# Shaping a minibinder for a CRISPR-associated protein

The target is a CRISPR-associated protein from Bacillota, or possibly one domain of it. The site is a mostly helical surface with an adjoining loop, where nonpolar and aromatic side chains lie among charged ones.

Target sequence: MERCFLNHTNHPSDRWGKEQMRAASSYGVVEDLPFPAVLPGWTTEQVDALAAAYAARILDREPAAVLCQGESCYVFSLVTRLKAAGIPVLAACSERRVREREDEAGNIIRESQFCFVQFRGY

Starting binder, 70 residues: MKKEIFKKLSEEQKELLAAIFIYKLEGTEYAKIIARYMSNDDYQKAIDYVFDNPELLEELKDDIIDFMNQ

Predicted starting complex, target first:
Amino acid sequence: MERCFLNHTNHPSDRWGKEQMRAASSYGVVEDLPFPAVLPGWTTEQVDALAAAYAARILDREPAAVLCQGESCYVFSLVTRLKAAGIPVLAACSERRVREREDEAGNIIRESQFCFVQFRGY
Amino acid sequence: MKKEIFKKLSEEQKELLAAIFIYKLEGTEYAKIIARYMSNDDYQKAIDYVFDNPELLEELKDDIIDFMNQ
């Protein structure tokens, strides 16, 4: 079985920059497992049940690492379960960077964007 | 209880209901079967499986009612 880096976030891996893809690929083949909807009206027990179901699904895949970011209550429950099973769980750390460009009219445009820095363990 | 009502649920609601079934049936072969449907994103099939098995439906009926009244 080939090791995978499991992307469990709302950011599909085909939209990642080169640095993030390189970092994830050092763990294994990048695979997307889309982050589920966690609606604000759901109860603690319901969110925990959802996290338990995804934990079982992820454990069955035996990933080398899991990138997990999203709704806080679900993430806490899921990360707690995965760490207890010995699965490395990570968050993507980014920083805001400002760059300048000149538009076709000669104006200086200041833009900001979030740039990947590293994966950090939970 | 009629399973046709559950075809009108959103995919997110179906996923949650299937997760509740797995949670309540933890440790059984039934839970493994439902989990396999979940792994294929076949949430309606997970729900149909419970409805097609009268003993499961009886076991889970109060959980289903609670879910639907939420």
């Amino acid at each position: 079985m080939e090791r995978c880096f499991l992307n469990h976030t709302n950011h599909p891996s085909d939209r990642w920059g080169k640095e993030q893809m390189r970092a994830a690929s050092s763990y294994g083949v990048v695979e997307d497992l889309p982050f589920p909807a966690v609606l604000p009206g759901w109860t603690t027990e319901q969110v925990d049940a959802l996290a338990a179901a995804y934990a079982a699904r992820i454990l069955d895949r035996e990933p080398a690492a899991v990138l997990c970011q999203g709704e806080s209550c679900y993430v806490f429950s899921l990360v707690t379960r995965l760490k207890a099973a010995g699965i490395p769980v990570l968050a993507a750390c980014s920083e805001r960077r400002v760059r300048e460009r000149e538009d076709e009219a000669g104006n200086i445009i200041r833009e900001s964007q979030f740039c990947f820095v590293q994966f950090r363990g939970y | 209880m009629k399973k046709e009502i559950f075809k009108k649920l959103s995919e997110e609601q179906k996923e949650l209901l299937a997760a509740i079934f797995i949670y309540k049936l933890e440790g059984t072969e039934y839970a493994k079967i439902i989990a396999r449907y979940m792994s294929n994103d076949d949430y309606q099939k997970a729900i149909d499986y419970v409805f097609d098995n009268p003993e499961l439906l009886e076991e889970l009926k109060d959980d289903i009612i609670d879910f639907m009244n939420q």

All structures and binding outcomes here are computational predictions, and none comes from an assay. Each round changes the baseline, meaning the best design so far, and is compared with it.

## 1. Asp63Pro

Binder Asp63, in helix 5, has no lasting contact with the target. Asp63Pro likely makes a tighter binder than the starting design, and it enters the baseline. The proline has no lasting contact either, so the interface does not explain the gain.

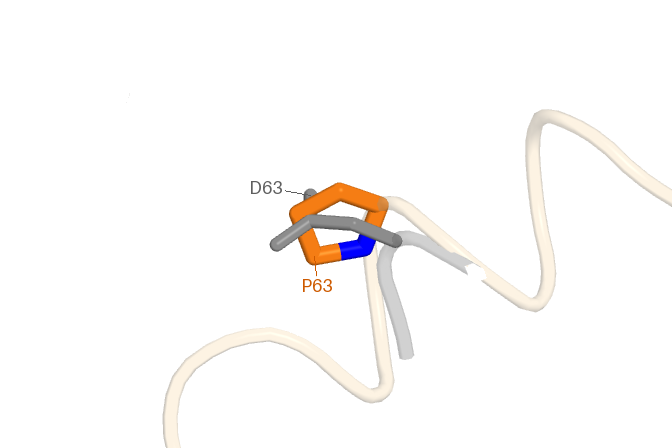
Asp63Pro, with the old side chain gray and the new one orange; target residues, blue in other close-ups, are too distant to appear. In every panel, a dashed line is a polar contact in that particular model; the text goes by what most predictions agree on, which may be fewer bonds.

## 2. Glu12Gln/Met38Phe/Asp41Glu

Binder Glu12, in helix 2, rests against target Ala37 and Trp42. Binder Met38, in helix 3, makes a backbone hydrogen bond to target Arg57, with which binder loop residue Asp41 forms a salt bridge. Together the changes are predicted to make the design bind better, and all three carry forward.

Gln12 keeps the same neighbors, Glu41 only grazes target Arg57, and Phe38 settles against target Ala53 and Tyr54. Covering this patch with an aromatic ring plausibly helps, though the round isolates no single change.

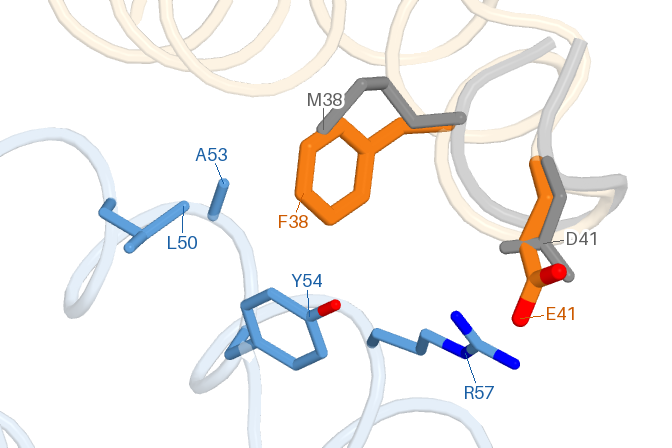
Met38Phe and Asp41Glu beside target Leu50, Ala53, Tyr54 and Arg57.

## 3. Leu16Phe/Tyr23Leu/Ser39Gly

In binder helix 2, Leu16 touches target Trp42 and Gln46, while Tyr23 lies across target Asp48, Ala49 and Ala52 and hydrogen-bonds to the aspartate. Binder Ser39, in helix 3, meets target Arg57 through packing and a backbone hydrogen bond. The predicted effect on binding is a large reduction, so the baseline stands.

Phe16 keeps its partners, but Leu23 loses target Asp48 and Gly39 hardly reaches target Arg57. Binder Gln12 and Glu15 also lose packing. New contacts, including a salt bridge from binder Glu26 to target Arg81, suggest a shift into a less favorable position.

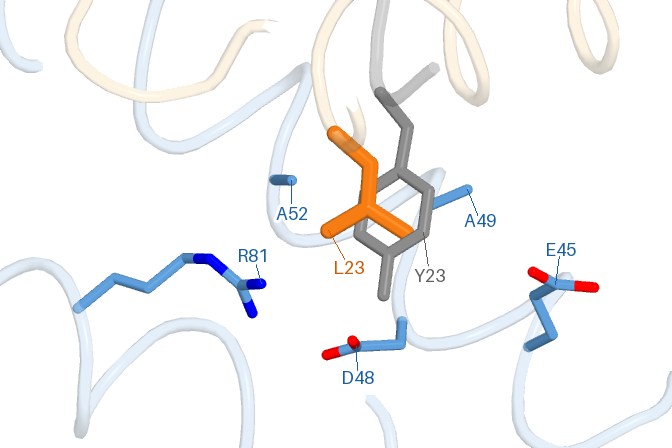
Tyr23Leu among target Glu45, Asp48, Ala49, Ala52 and Arg81.

## 4. Phe38Arg

Binder Phe38 covers target Ala53 and Tyr54. With Phe38Arg, the design is expected to bind far less avidly than the baseline, and the change is dropped. Arginine reaches the same residues, but a flexible, charged chain probably covers them less well than a flat, nonpolar ring.

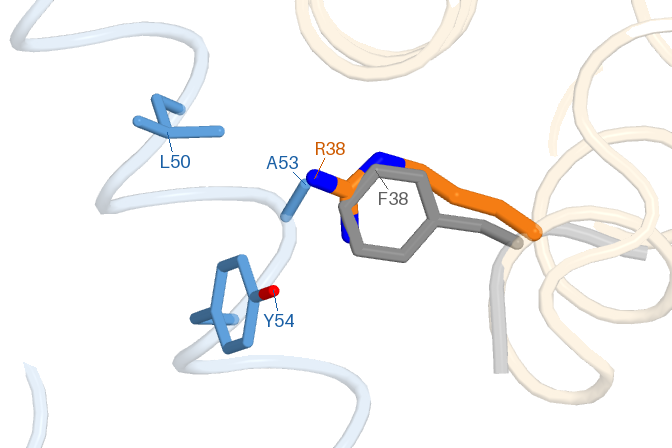
Phe38Arg with target Leu50, Ala53 and Tyr54.

## 5. Gln12Arg/Tyr23Met/Ser39Ala

Binder Gln12 touches target Ala37 and Trp42, while binder Tyr23 and Ser39 hydrogen-bond to target Asp48 and Arg57, respectively. These changes likely make a much looser binder, and none is kept.

Arg12 adds contact with target Leu39, Met23 lies along target Glu45, Asp48 and Ala49, and Ala39 still touches target Arg57. Both hydrogen bonds disappear, a possible cause, although the individual effects cannot be separated.

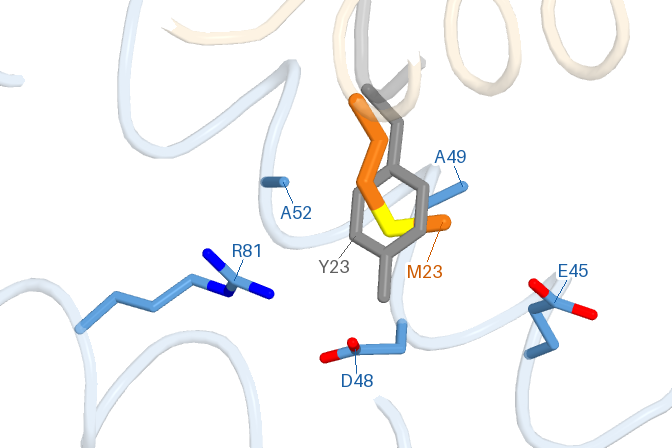
Tyr23Met near target Glu45, Asp48, Ala49, Ala52 and Arg81.

## 6. Glu15Asp

Binder Glu15, in helix 2, leans on target Leu50 and Tyr54 and hydrogen-bonds to the tyrosine. Glu15Asp is predicted to make the design bind much worse, so glutamate stays.

Aspartate preserves the charge and hydrogen bond but loses the packing, while binder Phe38 gains contact with target Arg57. Glutamate's extra methylene seems to let it bond and pack at once.

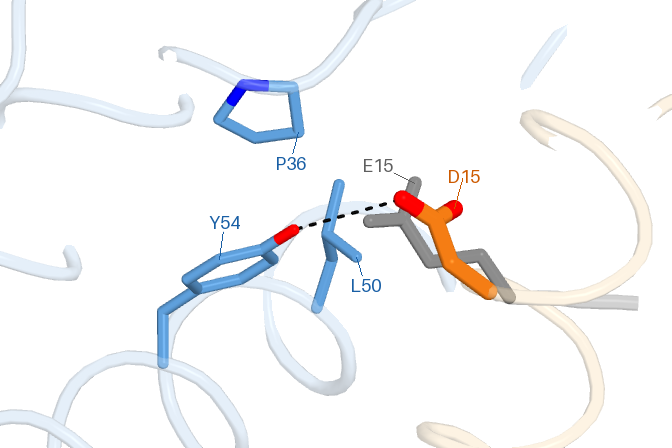
Glu15Asp beside target Pro36, Leu50 and Tyr54.

## 7. Ala19Met

Binder Ala19, in helix 2, sits against target Leu50. The computed effect of Ala19Met is a large reduction in binding, and alanine is retained.

Methionine adds target Ala49, and binder Ile22 and Glu26 reach target Ala53 and Arg81, respectively. However, binder Gln12 loses target Ala37, and binder Glu15 loses both target Leu50 and its hydrogen bond. The added bulk probably displaces helix 2.

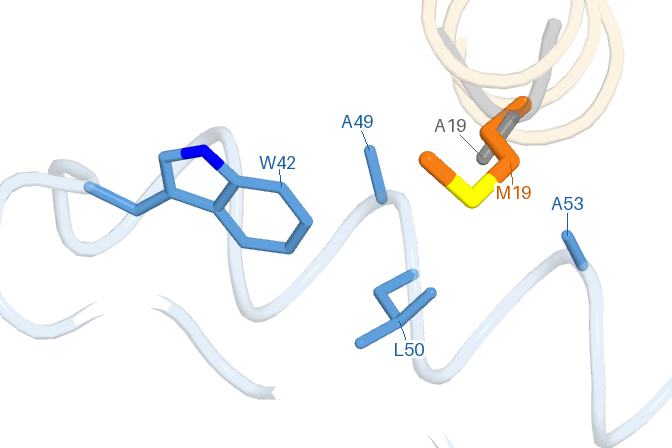
Ala19Met among target Trp42, Ala49, Leu50 and Ala53.

## 8. Phe38Ile

This change replaces the binder ring on target Ala53 and Tyr54 with a branched aliphatic chain. The variant is expected to bind far less avidly than the baseline and is set aside.

Ile38 merely brushes target Arg57, and binder Ser39 loses its backbone hydrogen bond to that residue. Hydrophobicity alone appears insufficient without the ring's reach and shape.

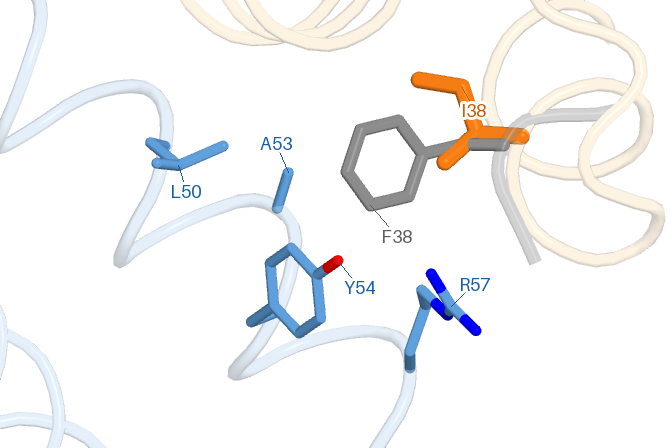
Phe38Ile with target Leu50, Ala53, Tyr54 and Arg57.

## 9. Phe38Glu

Binder Phe38, still against target Ala53 and Tyr54, now becomes acidic. Phe38Glu likely makes a far looser binder, so the baseline holds. No reliable bound arrangement emerges, leaving the contacts unknown. A carboxylate would presumably be costly to bury on this largely nonpolar patch.

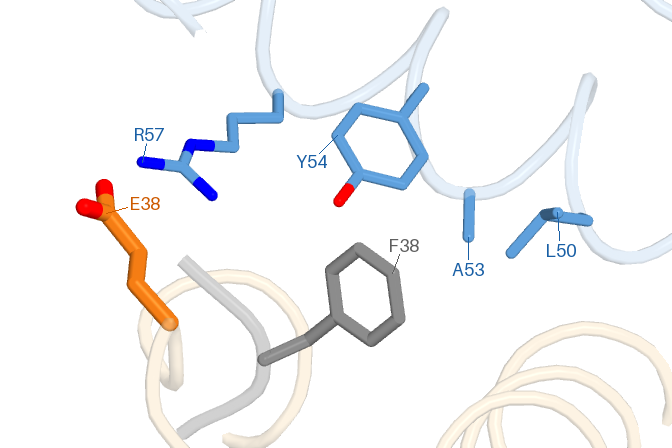
Phe38Glu, laid onto the earlier design's pose, with target Leu50, Ala53, Tyr54 and Arg57.

## 10. Lys24Glu

Binder Lys24, in helix 2, forms a salt bridge with target Glu45. With Lys24Glu, the design is predicted to bind about the same, and the baseline keeps lysine.

Like charges now sit close together, and binder Tyr23 loses contact with target Ala52. The salt bridge apparently contributes little, perhaps because water screens the pair.

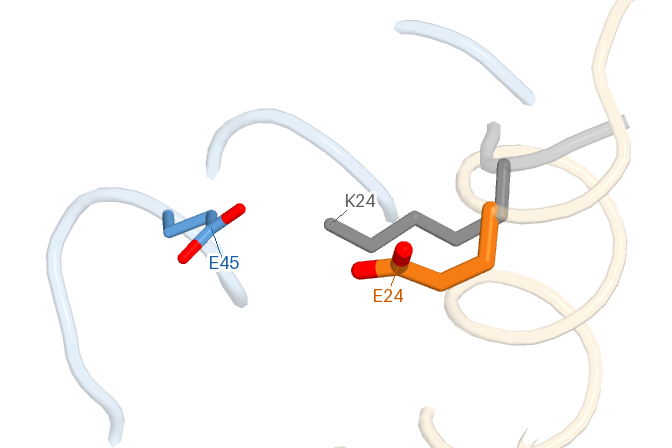
Lys24Glu next to target Glu45.

## 11. Glu15His/Phe38Met/Gln70Arg

Binder Glu15 touches target Leu50 and Tyr54, binder Phe38 covers target Ala53 and Tyr54, and the binder's terminal Gln70 hydrogen-bonds to target Gln46. The modelled effect on binding is a large reduction, and the changes are discarded.

His15 reproduces glutamate's contacts, but Met38 only skims target Ala53 and Arg57, and Arg70 scarcely reaches target Thr43 and Gln46. Binder Tyr23 also loses its hydrogen bond. Removing the ring at binder position 38 may matter, as its single changes suggest, but its share is unknown.

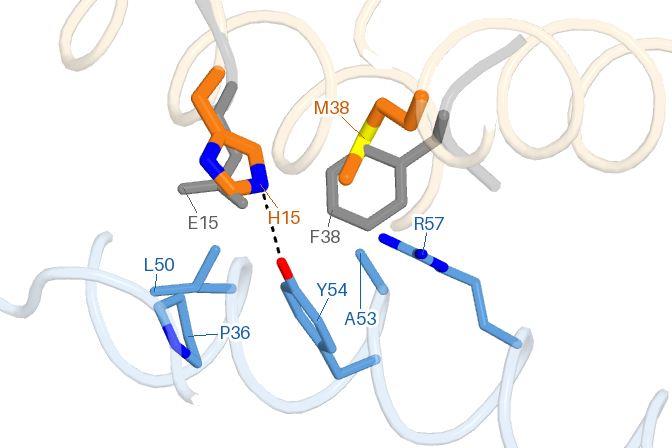
Glu15His and Phe38Met with target Pro36, Leu50, Ala53, Tyr54 and Arg57.

## 12. Phe67His

Binder Phe67, in helix 5, makes only glancing contact with target Gln46. With Phe67His, the design is expected to bind far less avidly, so phenylalanine remains.

The variant cannot be placed reliably on the target. So light a contact does not explain the loss; Phe67 may instead support the binder's own fold.

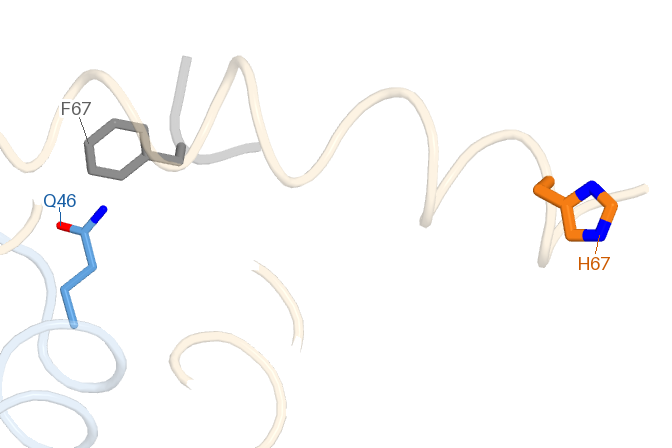
Phe67His, laid onto the earlier design's pose, near target Gln46.

## 13. Ser39Asn

Binder Ser39 rests against target Arg57 and makes a backbone hydrogen bond to it. Ser39Asn likely makes a tighter binder, and this variant becomes the baseline.

Asparagine keeps the packing without the hydrogen bond. Its larger polar side chain may fit better beside the arginine, but the contacts alone do not account for the gain.

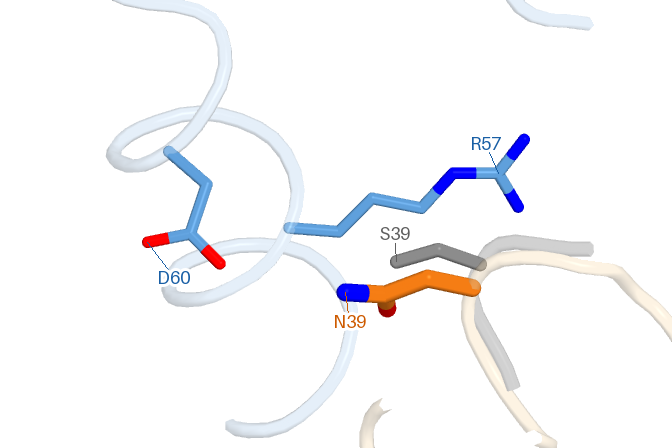
Ser39Asn beside target Arg57 and Asp60.

## 14. Leu16Phe/Tyr23Phe/Lys24Tyr

Binder Leu16 touches target Trp42 and Gln46. Binder Tyr23 spans target Glu45, Asp48, Ala49 and Ala52, hydrogen-bonding to the aspartate, and binder Lys24 pairs with target Glu45. The changes are predicted to make the design bind much worse and are not adopted.

No dependable complex is obtained. Losing the hydroxyl at binder position 23, or crowding from the new rings, could be responsible.

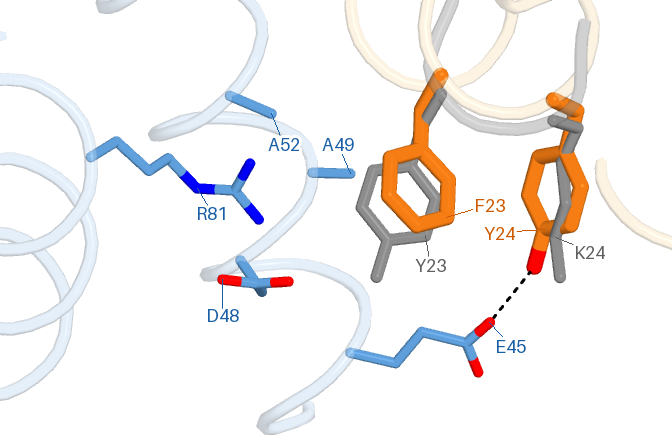
Tyr23Phe and Lys24Tyr with target Glu45, Asp48, Ala49, Ala52 and Arg81.

## 15. Phe38Tyr

This change adds a hydroxyl to the binder ring that covers target Ala53 and Tyr54. Its predicted effect on binding is a large reduction, so Phe38 stays.

Tyr38 retains target Ala53 but loses target Tyr54. The site seems to accommodate extra length or polarity at the ring's tip poorly.

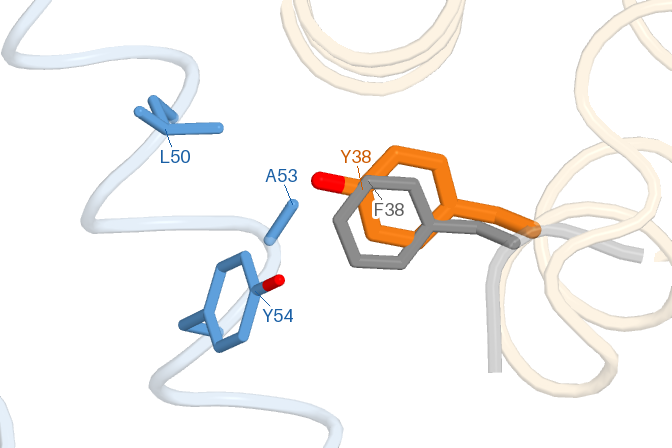
Phe38Tyr with target Leu50, Ala53 and Tyr54.

## 16. Ala19Tyr/Asn39Gln/Phe67His

Binder Ala19 touches target Leu50, binder Asn39 touches target Arg57, and binder Phe67 grazes target Gln46. The variant is expected to bind far less avidly than the baseline, which is unchanged.

Its position on the target is uncertain. Phe67His is unfavorable alone, and tyrosine at binder position 19 may crowd the interface as methionine seems to. Asn39Gln cannot be judged separately.

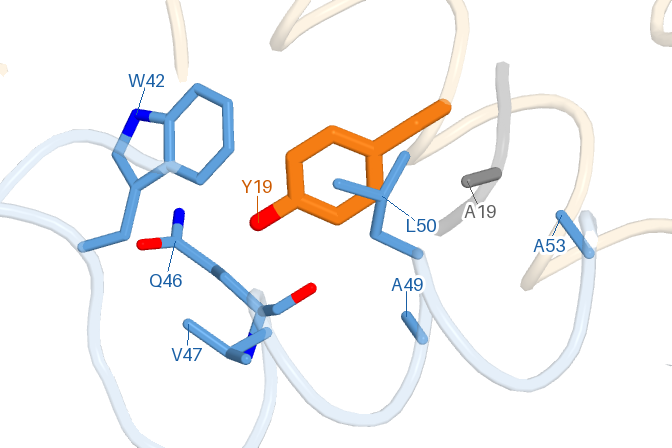
Ala19Tyr among target Trp42, Gln46, Val47, Ala49, Leu50 and Ala53.

## What this target wants from a binder

The best design comes from round 13 and carries Glu12Gln/Met38Phe/Ser39Asn/Asp41Glu/Asp63Pro. It is predicted to bind far better than the start, with a confidently modelled interface.

Final binder: MKKEIFKKLSEQQKELLAAIFIYKLEGTEYAKIIARYFNNEDYQKAIDYVFDNPELLEELKDPIIDFMNQ

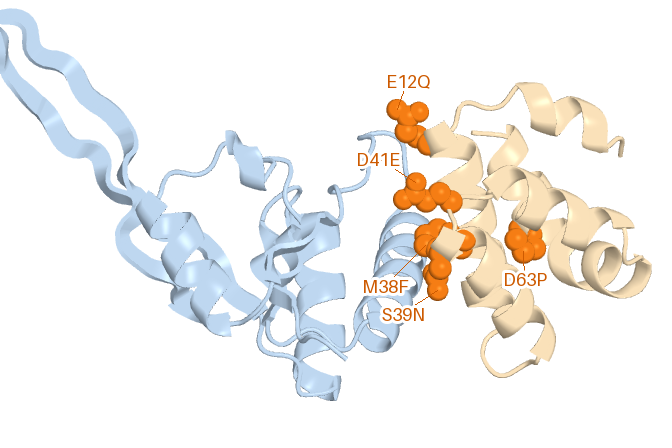
The final complex, with the target pale blue, the binder pale orange and side chains that differ from the start as orange spheres.

Binder helix 2 supplies much of the interface. The predictions favor glutamate at position 15, long enough to lie against target Leu50 and Tyr54, and a small alanine at 19 facing target Leu50. They also lean toward leucine at 16, against target Trp42 and Gln46, and tyrosine at 23, bonded to target Asp48, although these two are only ever changed in combinations. Binder Gln12 and Ile20 add further packing.

In binder helix 3, the clearest preference is phenylalanine at 38, a flat, nonpolar ring over target Ala53 and Tyr54. Asparagine is favored over serine at 39, beside target Arg57, which forms a salt bridge with binder Glu41 in the final model. Toward the binder's end, Gln70 hydrogen-bonds to target Gln46 and the backbone of target Gly41, while binder Pro63 and Phe67 are favored despite little or no contact. Either lysine or glutamate appears acceptable at binder position 24.

For the binder, the predictions argue against shortening Glu15, enlarging Ala19, putting histidine at 67, or replacing Phe38 with a charged, aliphatic or hydroxyl-bearing side chain.